The target is NAD(P)H-quinone oxidoreductase subunit J from Nitrososphaerota.

Target sequence: MEKAIANVNKENHVELKEDSNYPLSSELLSSLANNFGDKVGIVYKKEFRSKIMVKPENLVEVALFLRNHHGFDHAESASGTDYPADNEIELNYHLGSYSNTDYYPYIVILSTRVNRDDPKSNSLINIFPSVEYHERETYEMLGVYFLGHPRNERFILPEDWADIPPLRKDFRIKGR

Starting minibinder sequence: SGEPVFSQQELAEIFDRNNQILAQVRKRGGEGVEEFILEAQIKMRRLVFKAHQGSREAAEEIFELLEELEQ

Structure prediction before any mutation:
């Protein structure tokens, strides 16, 4: 267990100055702003982490950009958080780099919010294979359906049958 | 001397081990577990960065952290 995280130094006031200019965060966030403008919202920035928020329709594009242009080629984890007051579920992908040593000390938290009543998001499995298990767990625990994830078969919505050839809209219910 | 302590393959193995351990920590759950996981991920990456700059002390701390997280 990481006790050092819970044991804040006697220099706590120095740590509270997280508004300081952080070169890695500034460079990355400027690149995102230049390429995506208002599609990327900055939730916070710190010396070795930034959290950004995107709409679900922009998630794949921004994830690809982070991987291809900045070397964020690995998802450390992915999780969901329930926000009933907002009627939303927030998905958080912790992205890091194996290939870009400039960003070794850095995590980008790529976040999106989906409607709690119809929670769907595009799976990032084809960008970050490591999310396969994490997305499956989020689906099982929070009910978020990940479009394109191979292990969603257990809870496929009826309209997903549209991808089946001419019999794809079989209205003859087989009792189960 | 400033040369990286670990190869790229060794770093990938370190990150993979860290994330496997933290996945088990997440399964155990508890209040604040997501914040703990993030802080552990950041600490590991900062140690790796120092080891990349040649710090053998940071390289030793990486393995100490991995052992602590497995507790």
């Amino acid at each position: 267990m990481e006790k050092a995280i819970a044991n804040v130094n006697k220099e706590n006031h120095v740590e509270l100055k997280e508004d300081s200019n952080y070169p890695l965060s500034s460079e990355l966030l400027s690149s995102l702003a230049n390429n995506f403008g208002d599609k990327v919202g900055i939730v916070y920035k710190k010396e070795f982490r930034s959290k950004i928020m995107v709409k679900p329709e922009n998630l794949v594009e921004v994830a690809l950009f982070l991987r291809n242009h900045h070397g964020f080629d690995h998802a450390e984890s992915a999780s969901g958080t329930d926000y009933p007051a907002d009627n939303e579920i927030e998905l958080n992908y912790h992205l890091g780099s194996y290939s870009n040593t400039d960003y070794y000390p850095y995590i980008v938290i790529l976040s999106t919010r989906v409607n709690r009543d119809d929670p769907k998001s595009n799976s990032l499995i084809n960008i970050f294979p490591s999310v396969e298990y994490h997305e499956r767990e989020t689906y099982e625990m929070l009910g978020v359906y990940f479009l394109g994830h191979p292990r969603n078969e257990r809870f496929i919505l009826p309209e997903d049958w549209a991808d089946i050839p001419p019999l794809r809209k079989d209205f003859r219910i087989k009792g189960r | 001397s400033g040369e990286p302590v670990f190869s790229q393959q060794e770093l990938a193995e370190i990150f993979d081990r860290n994330n496997q351990i933290l996945a088990q920590v997440r399964k155990r759950g508890g209040e604040g577990v997501e914040e703990f996981i993030l802080e552990a991920q950041i600490k590991m990456r900062r140690l790796v960065f120092k080891a990349h700059q040649g710090s053998r002390e940071a390289a030793e701390e990486i393995f100490e952290l991995l052992e602590e997280l497995e507790q």

All structures and binding effects described here are computed predictions, not measurements.

## Step 1: F15Y

F15, on the binder's first helix, rests against target Y98, and F15Y adds a hydroxyl to its ring. The predicted effect on binding, judged against the starting design, is neutral.

Y15 keeps the same partner, while binder R26 picks up a contact with target S79. The hydroxyl appears to add little, and the starting design remains the running best.

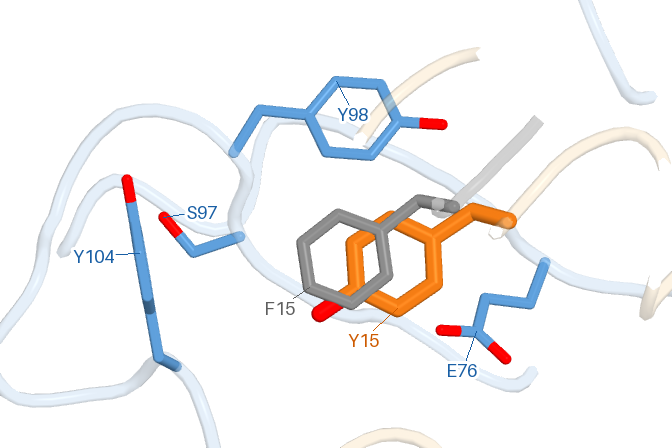
F15Y, with the old side chain in gray, the new one in orange, and target E76, S97, Y98 and Y104 in blue. Here and below, any dashes link polar atoms that lie close in one sampled model; the discussion ignores those that don't recur across predictions.

## Step 2: Q41I

Q41, on binder helix 2, hydrogen bonds to target S77 and H94 and lies against I107. The expected effect of Q41I on affinity is strongly detrimental.

The mutant cannot be placed reliably on the target, so its contacts are unknown. Isoleucine has no polar side-chain group, which makes the loss of hydrogen bonding a likely cause. Q41 stays.

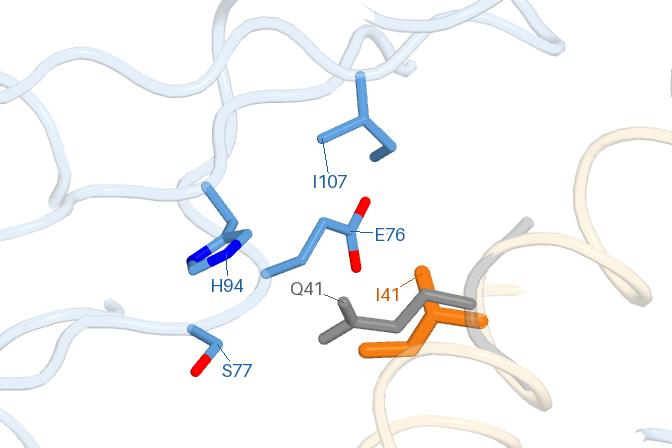
Q41I with target E76, S77, H94 and I107.

## Step 3: R56E

R56E reverses a charge on binder helix 3, where the arginine has no lasting contact with the target. Predicted binding moves neither up nor down.

E56 finds no stable partner either, suggesting that charge here matters little to the interface. The mutation is not carried forward.

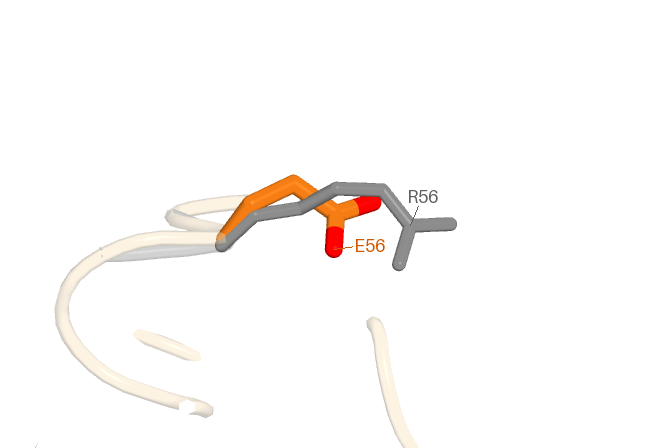
R56E, with the old binder overlaid on the new pose and no target residue near enough to draw.

## Step 4: Q41L

Q41L puts leucine in place of the binder glutamine that bonds to target S77 and H94. The modelled outcome for engagement of the target is a large loss.

No dependable binding pose emerges, and the mutation is dropped. Leucine branches differently from isoleucine yet fares similarly, which points to the missing amide more than to a particular shape.

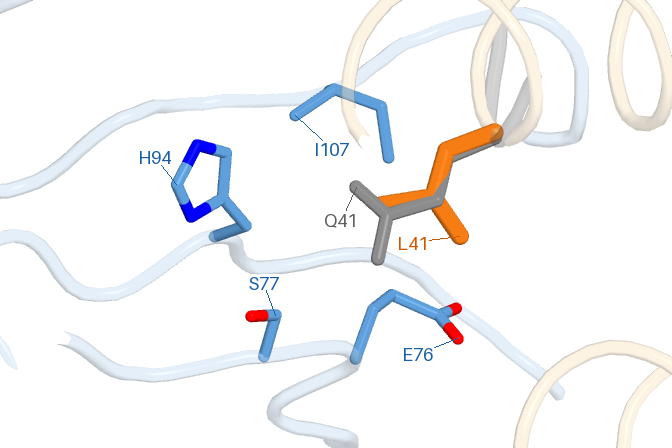
Q41L beside target E76, S77, H94 and I107.

## Step 5: L38M

L38, on binder helix 2, nestles against target H94, I107 and I109. The predicted effect of L38M on binding, judged against the running best, is a large reduction.

The resulting pose is too uncertain to interpret. Methionine is also hydrophobic, so this patch may prefer leucine's compact, branched shape to a longer, flexible chain. L38 is retained.

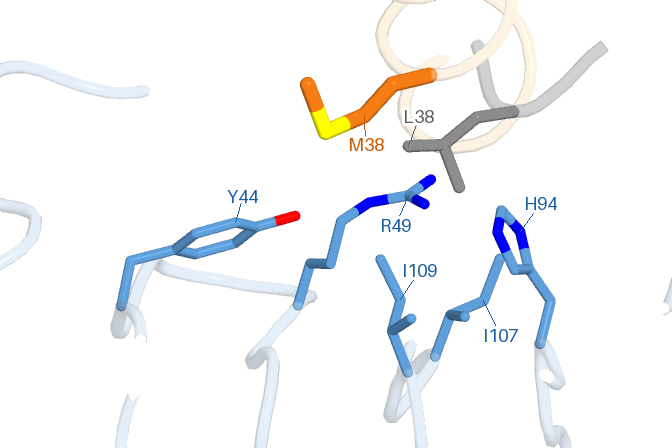
L38M among target Y44, R49, H94, I107 and I109.

## Step 6: K43Q

K43Q removes a positive charge from binder helix 2, at a position with no consistent target partner in the running best. No effect on affinity is expected.

Q43 also makes no persistent contact, so there seems to be little to gain or lose in this pose. The lysine stays.

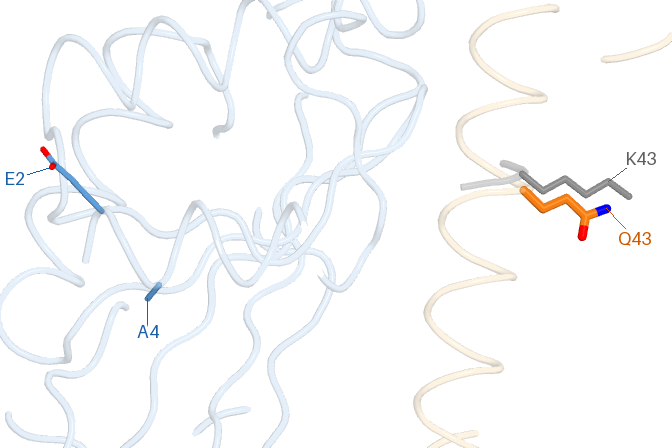
K43Q with target E2 and A4.

## Step 7: R26L

R26, on binder helix 1, hydrogen bonds to target S77. With R26L, the direction of predicted binding is downward.

L26 lies against target S79. Elsewhere, binder Q8 gains a hydrogen bond to the backbone of target Y98, and binder K27 and Q41 settle against target E137 and H94, respectively. These additions apparently do not make up for the arginine's hydrogen bond or charge, and R26 is kept.

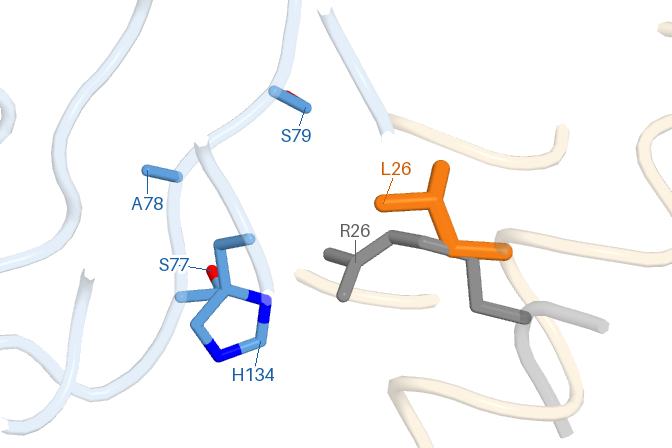
R26L near target S77, A78, S79 and H134.

## Step 8: F15L

F15L replaces the binder ring that rests on target Y98 with a smaller, aliphatic side chain. The computed outcome for engagement of the target is an improvement.

L15 still meets Y98, so the contacts alone do not explain the gain. Since phenylalanine and tyrosine perform alike, leucine may simply fit the space better than a ring does. The F15L design becomes the running best.

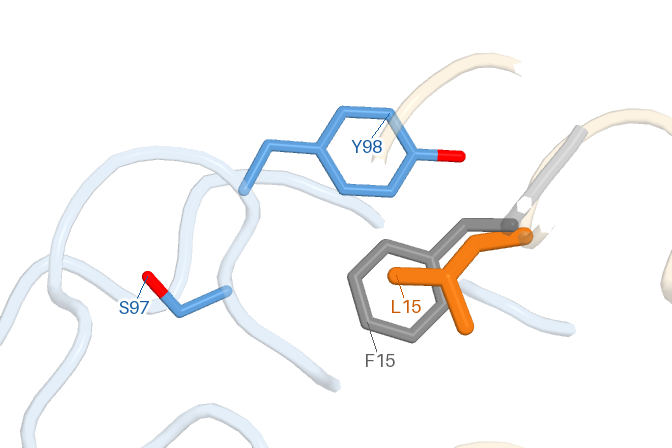
F15L beside target S97 and Y98.

## Step 9: R46L

R46, on binder helix 2, leans on target F48. Judged against the running best, the predicted effect of R46L on binding is neutral.

L46 touches both F48 and P105 of the target. Leucine can probably stand in for the nonpolar stem of arginine, but the extra contact brings no evident benefit. The mutation is set aside.

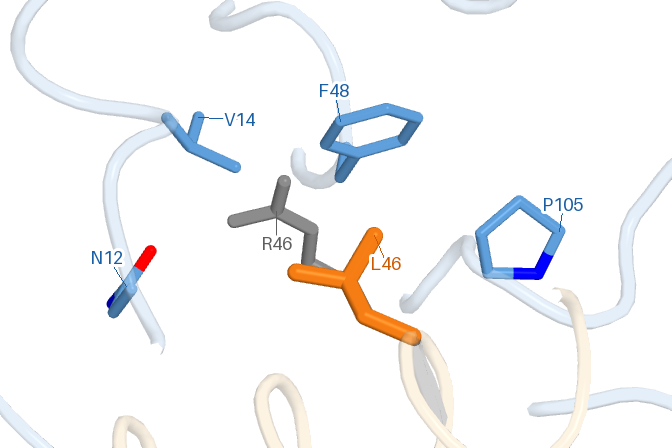
R46L with target N12, V14, F48 and P105, the old binder overlaid on the new pose.

## Step 10: D16P

In the running best, D16 on binder helix 1 hydrogen bonds to target Y98. The expected effect of D16P on affinity is detrimental.

P16 only grazes Y98. Binder F36 now meets target V8, binder K43 bonds to the backbone of target N7, and binder E61 comes close to the similarly charged target E11. Proline gives up the hydrogen bond to Y98 and tends to distort helices, and either could account for the decline. D16 stays.

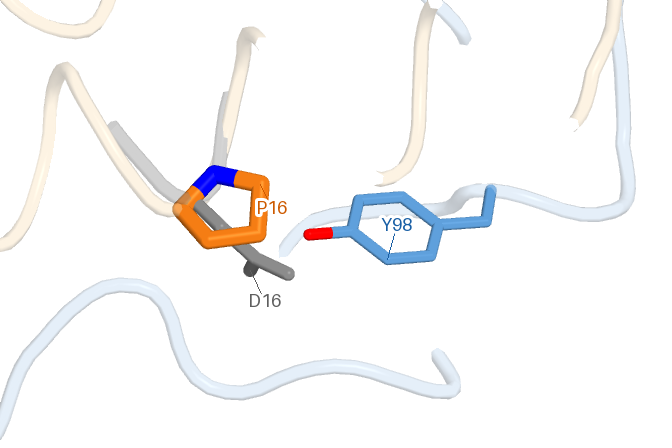
D16P and target Y98, with the old binder overlaid on the new pose.

## Step 11: I42L

I42, on binder helix 2, sits against target R49 and I107. I42L preserves its size but shifts the branch point. Predicted binding moves upward.

L42 keeps both partners and also reaches target F48, while binder R46 loses its contact with that ring. Leucine may fill this surface better, and it generally favors helices more than isoleucine does. I42L joins F15L in the running best.

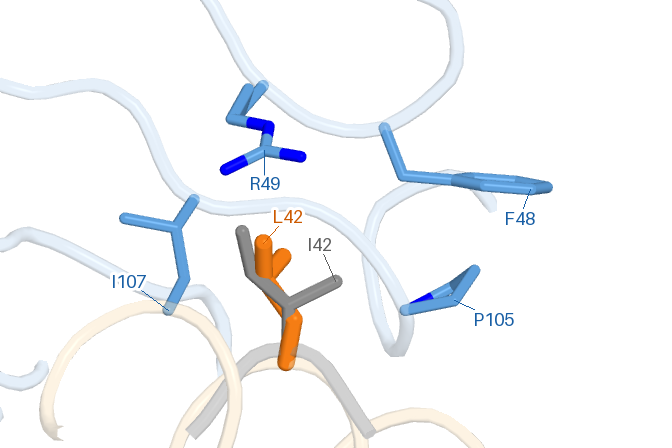
I42L among target F48, R49, P105 and I107.

## Step 12: N19Y

N19, on binder helix 1, lies against target E76 and hydrogen bonds to both its side chain and its backbone. The modelled outcome of N19Y for target engagement is a large loss.

Y19 contacts target H74, E76 and H134, but its hydrogen bond goes to H134. Binder A12 loses touch with target Y98, and the salt bridge from binder E35 to target R49 disappears. The bulky ring probably cannot reproduce the small amide's bonding to E76 and may shift the binder. N19 is retained.

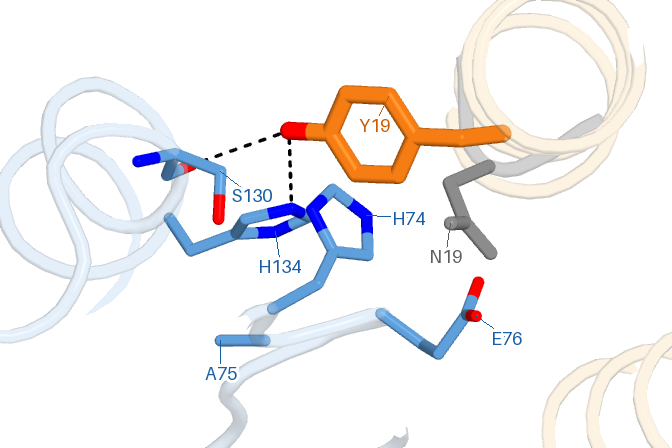
N19Y with target H74, A75, E76, S130 and H134.

## Step 13: Q41I

Q41I is now made alongside F15L and I42L, a background in which binder Q41 still hydrogen bonds to target S77 and H94. Its predicted effect on binding, judged against the running best, is a large reduction.

This time there is a pose to inspect: I41 touches target E76 and I107, and the hydrogen bonds are gone. Together with steps 2 and 4, this suggests that nonpolar contact cannot replace them. The glutamine stays.

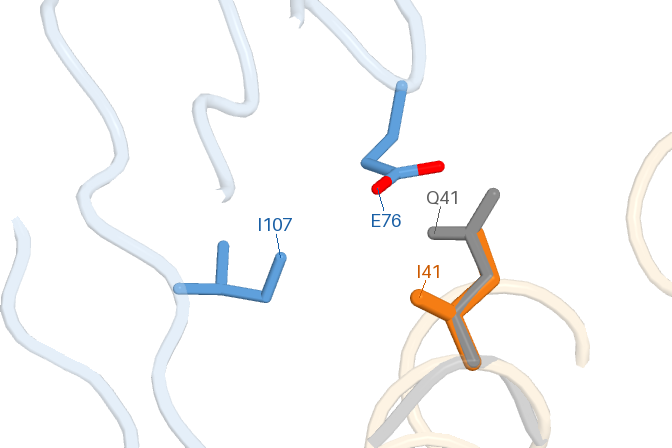
Q41I with target E76 and I107, the old binder overlaid on the new pose.

## Step 14: K27G

K27, on binder helix 1, forms a salt bridge with target E137 in the running best. K27G removes the side chain entirely. Essentially no effect on affinity is expected.

G27 holds no lasting contact, but binder Q41 gains one with target E76, and binder K43 forms a salt bridge with target E11. These may compensate, or the original bridge may contribute little. The running best is unchanged.

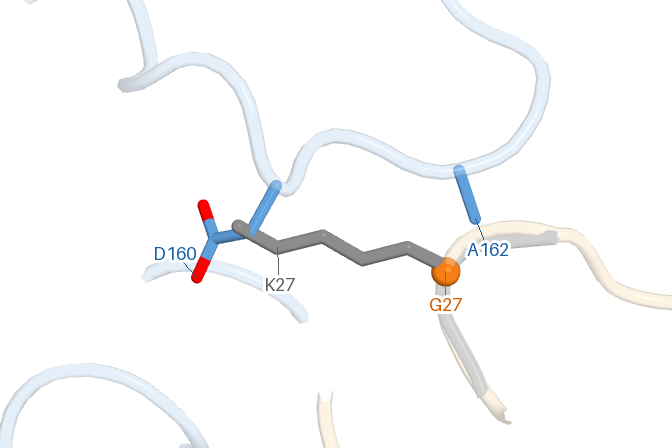
K27G with target D160 and A162, the old binder overlaid on the new pose.

## Step 15: L11F

L11, on binder helix 1, only brushes target Y104 in the running best. With L11F, the direction of predicted binding is upward.

F11 sits against Y104, probably because the larger ring spans a gap that leucine leaves. The backbone of binder D16 gains a hydrogen bond to target Y98, binder E34 bonds to target S79, and binder Q41 meets target E76. Binder E35 and L38 lose their contacts with target R49, so a wider adjustment may also contribute. L11F is carried forward.

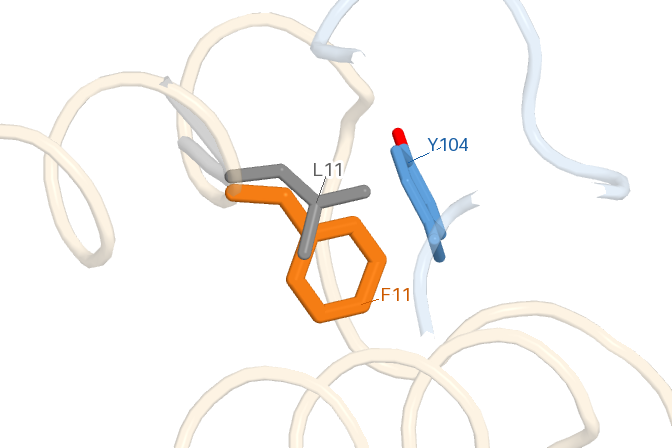
L11F and target Y104, with the old binder overlaid on the new pose.

## The final design and what the target wants

The overall best design carries L11F, F15L and I42L. It is predicted to bind far better than the starting design, and its interface is modelled with confidence.

Final sequence: SGEPVFSQQEFAEILDRNNQILAQVRKRGGEGVEEFILEAQLKMRRLVFKAHQGSREAAEEIFELLEELEQ

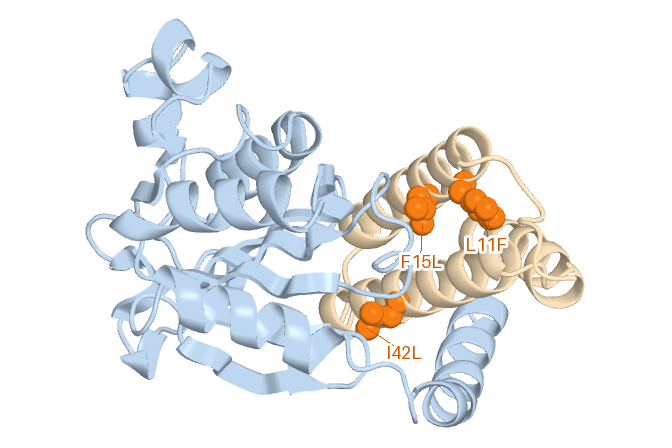
The final complex, with the target in pale blue, the binder in pale orange and the mutated side chains as orange spheres.

The predictions favor hydrophobic side chains matched closely to each site. On binder helix 1, that means phenylalanine at 11 against target Y104 and leucine at 15 against target Y98. On helix 2, it means leucine at 38 against target H94, I107 and I109, and leucine at 42 against target F48, R49 and I107.

They also favor amides at the polar sites: binder N19 for target E76, and binder Q41 for target S77 and H94. Binder R45 forms a salt bridge with target E76 in both the starting and final designs, although no mutation tests its importance. The substitutions tried at binder positions 27, 43, 46 and 56 make little difference.

The changes the predictions disfavor most are isoleucine or leucine at 41, tyrosine at 19 and methionine at 38, followed by proline at 16 and leucine at 26.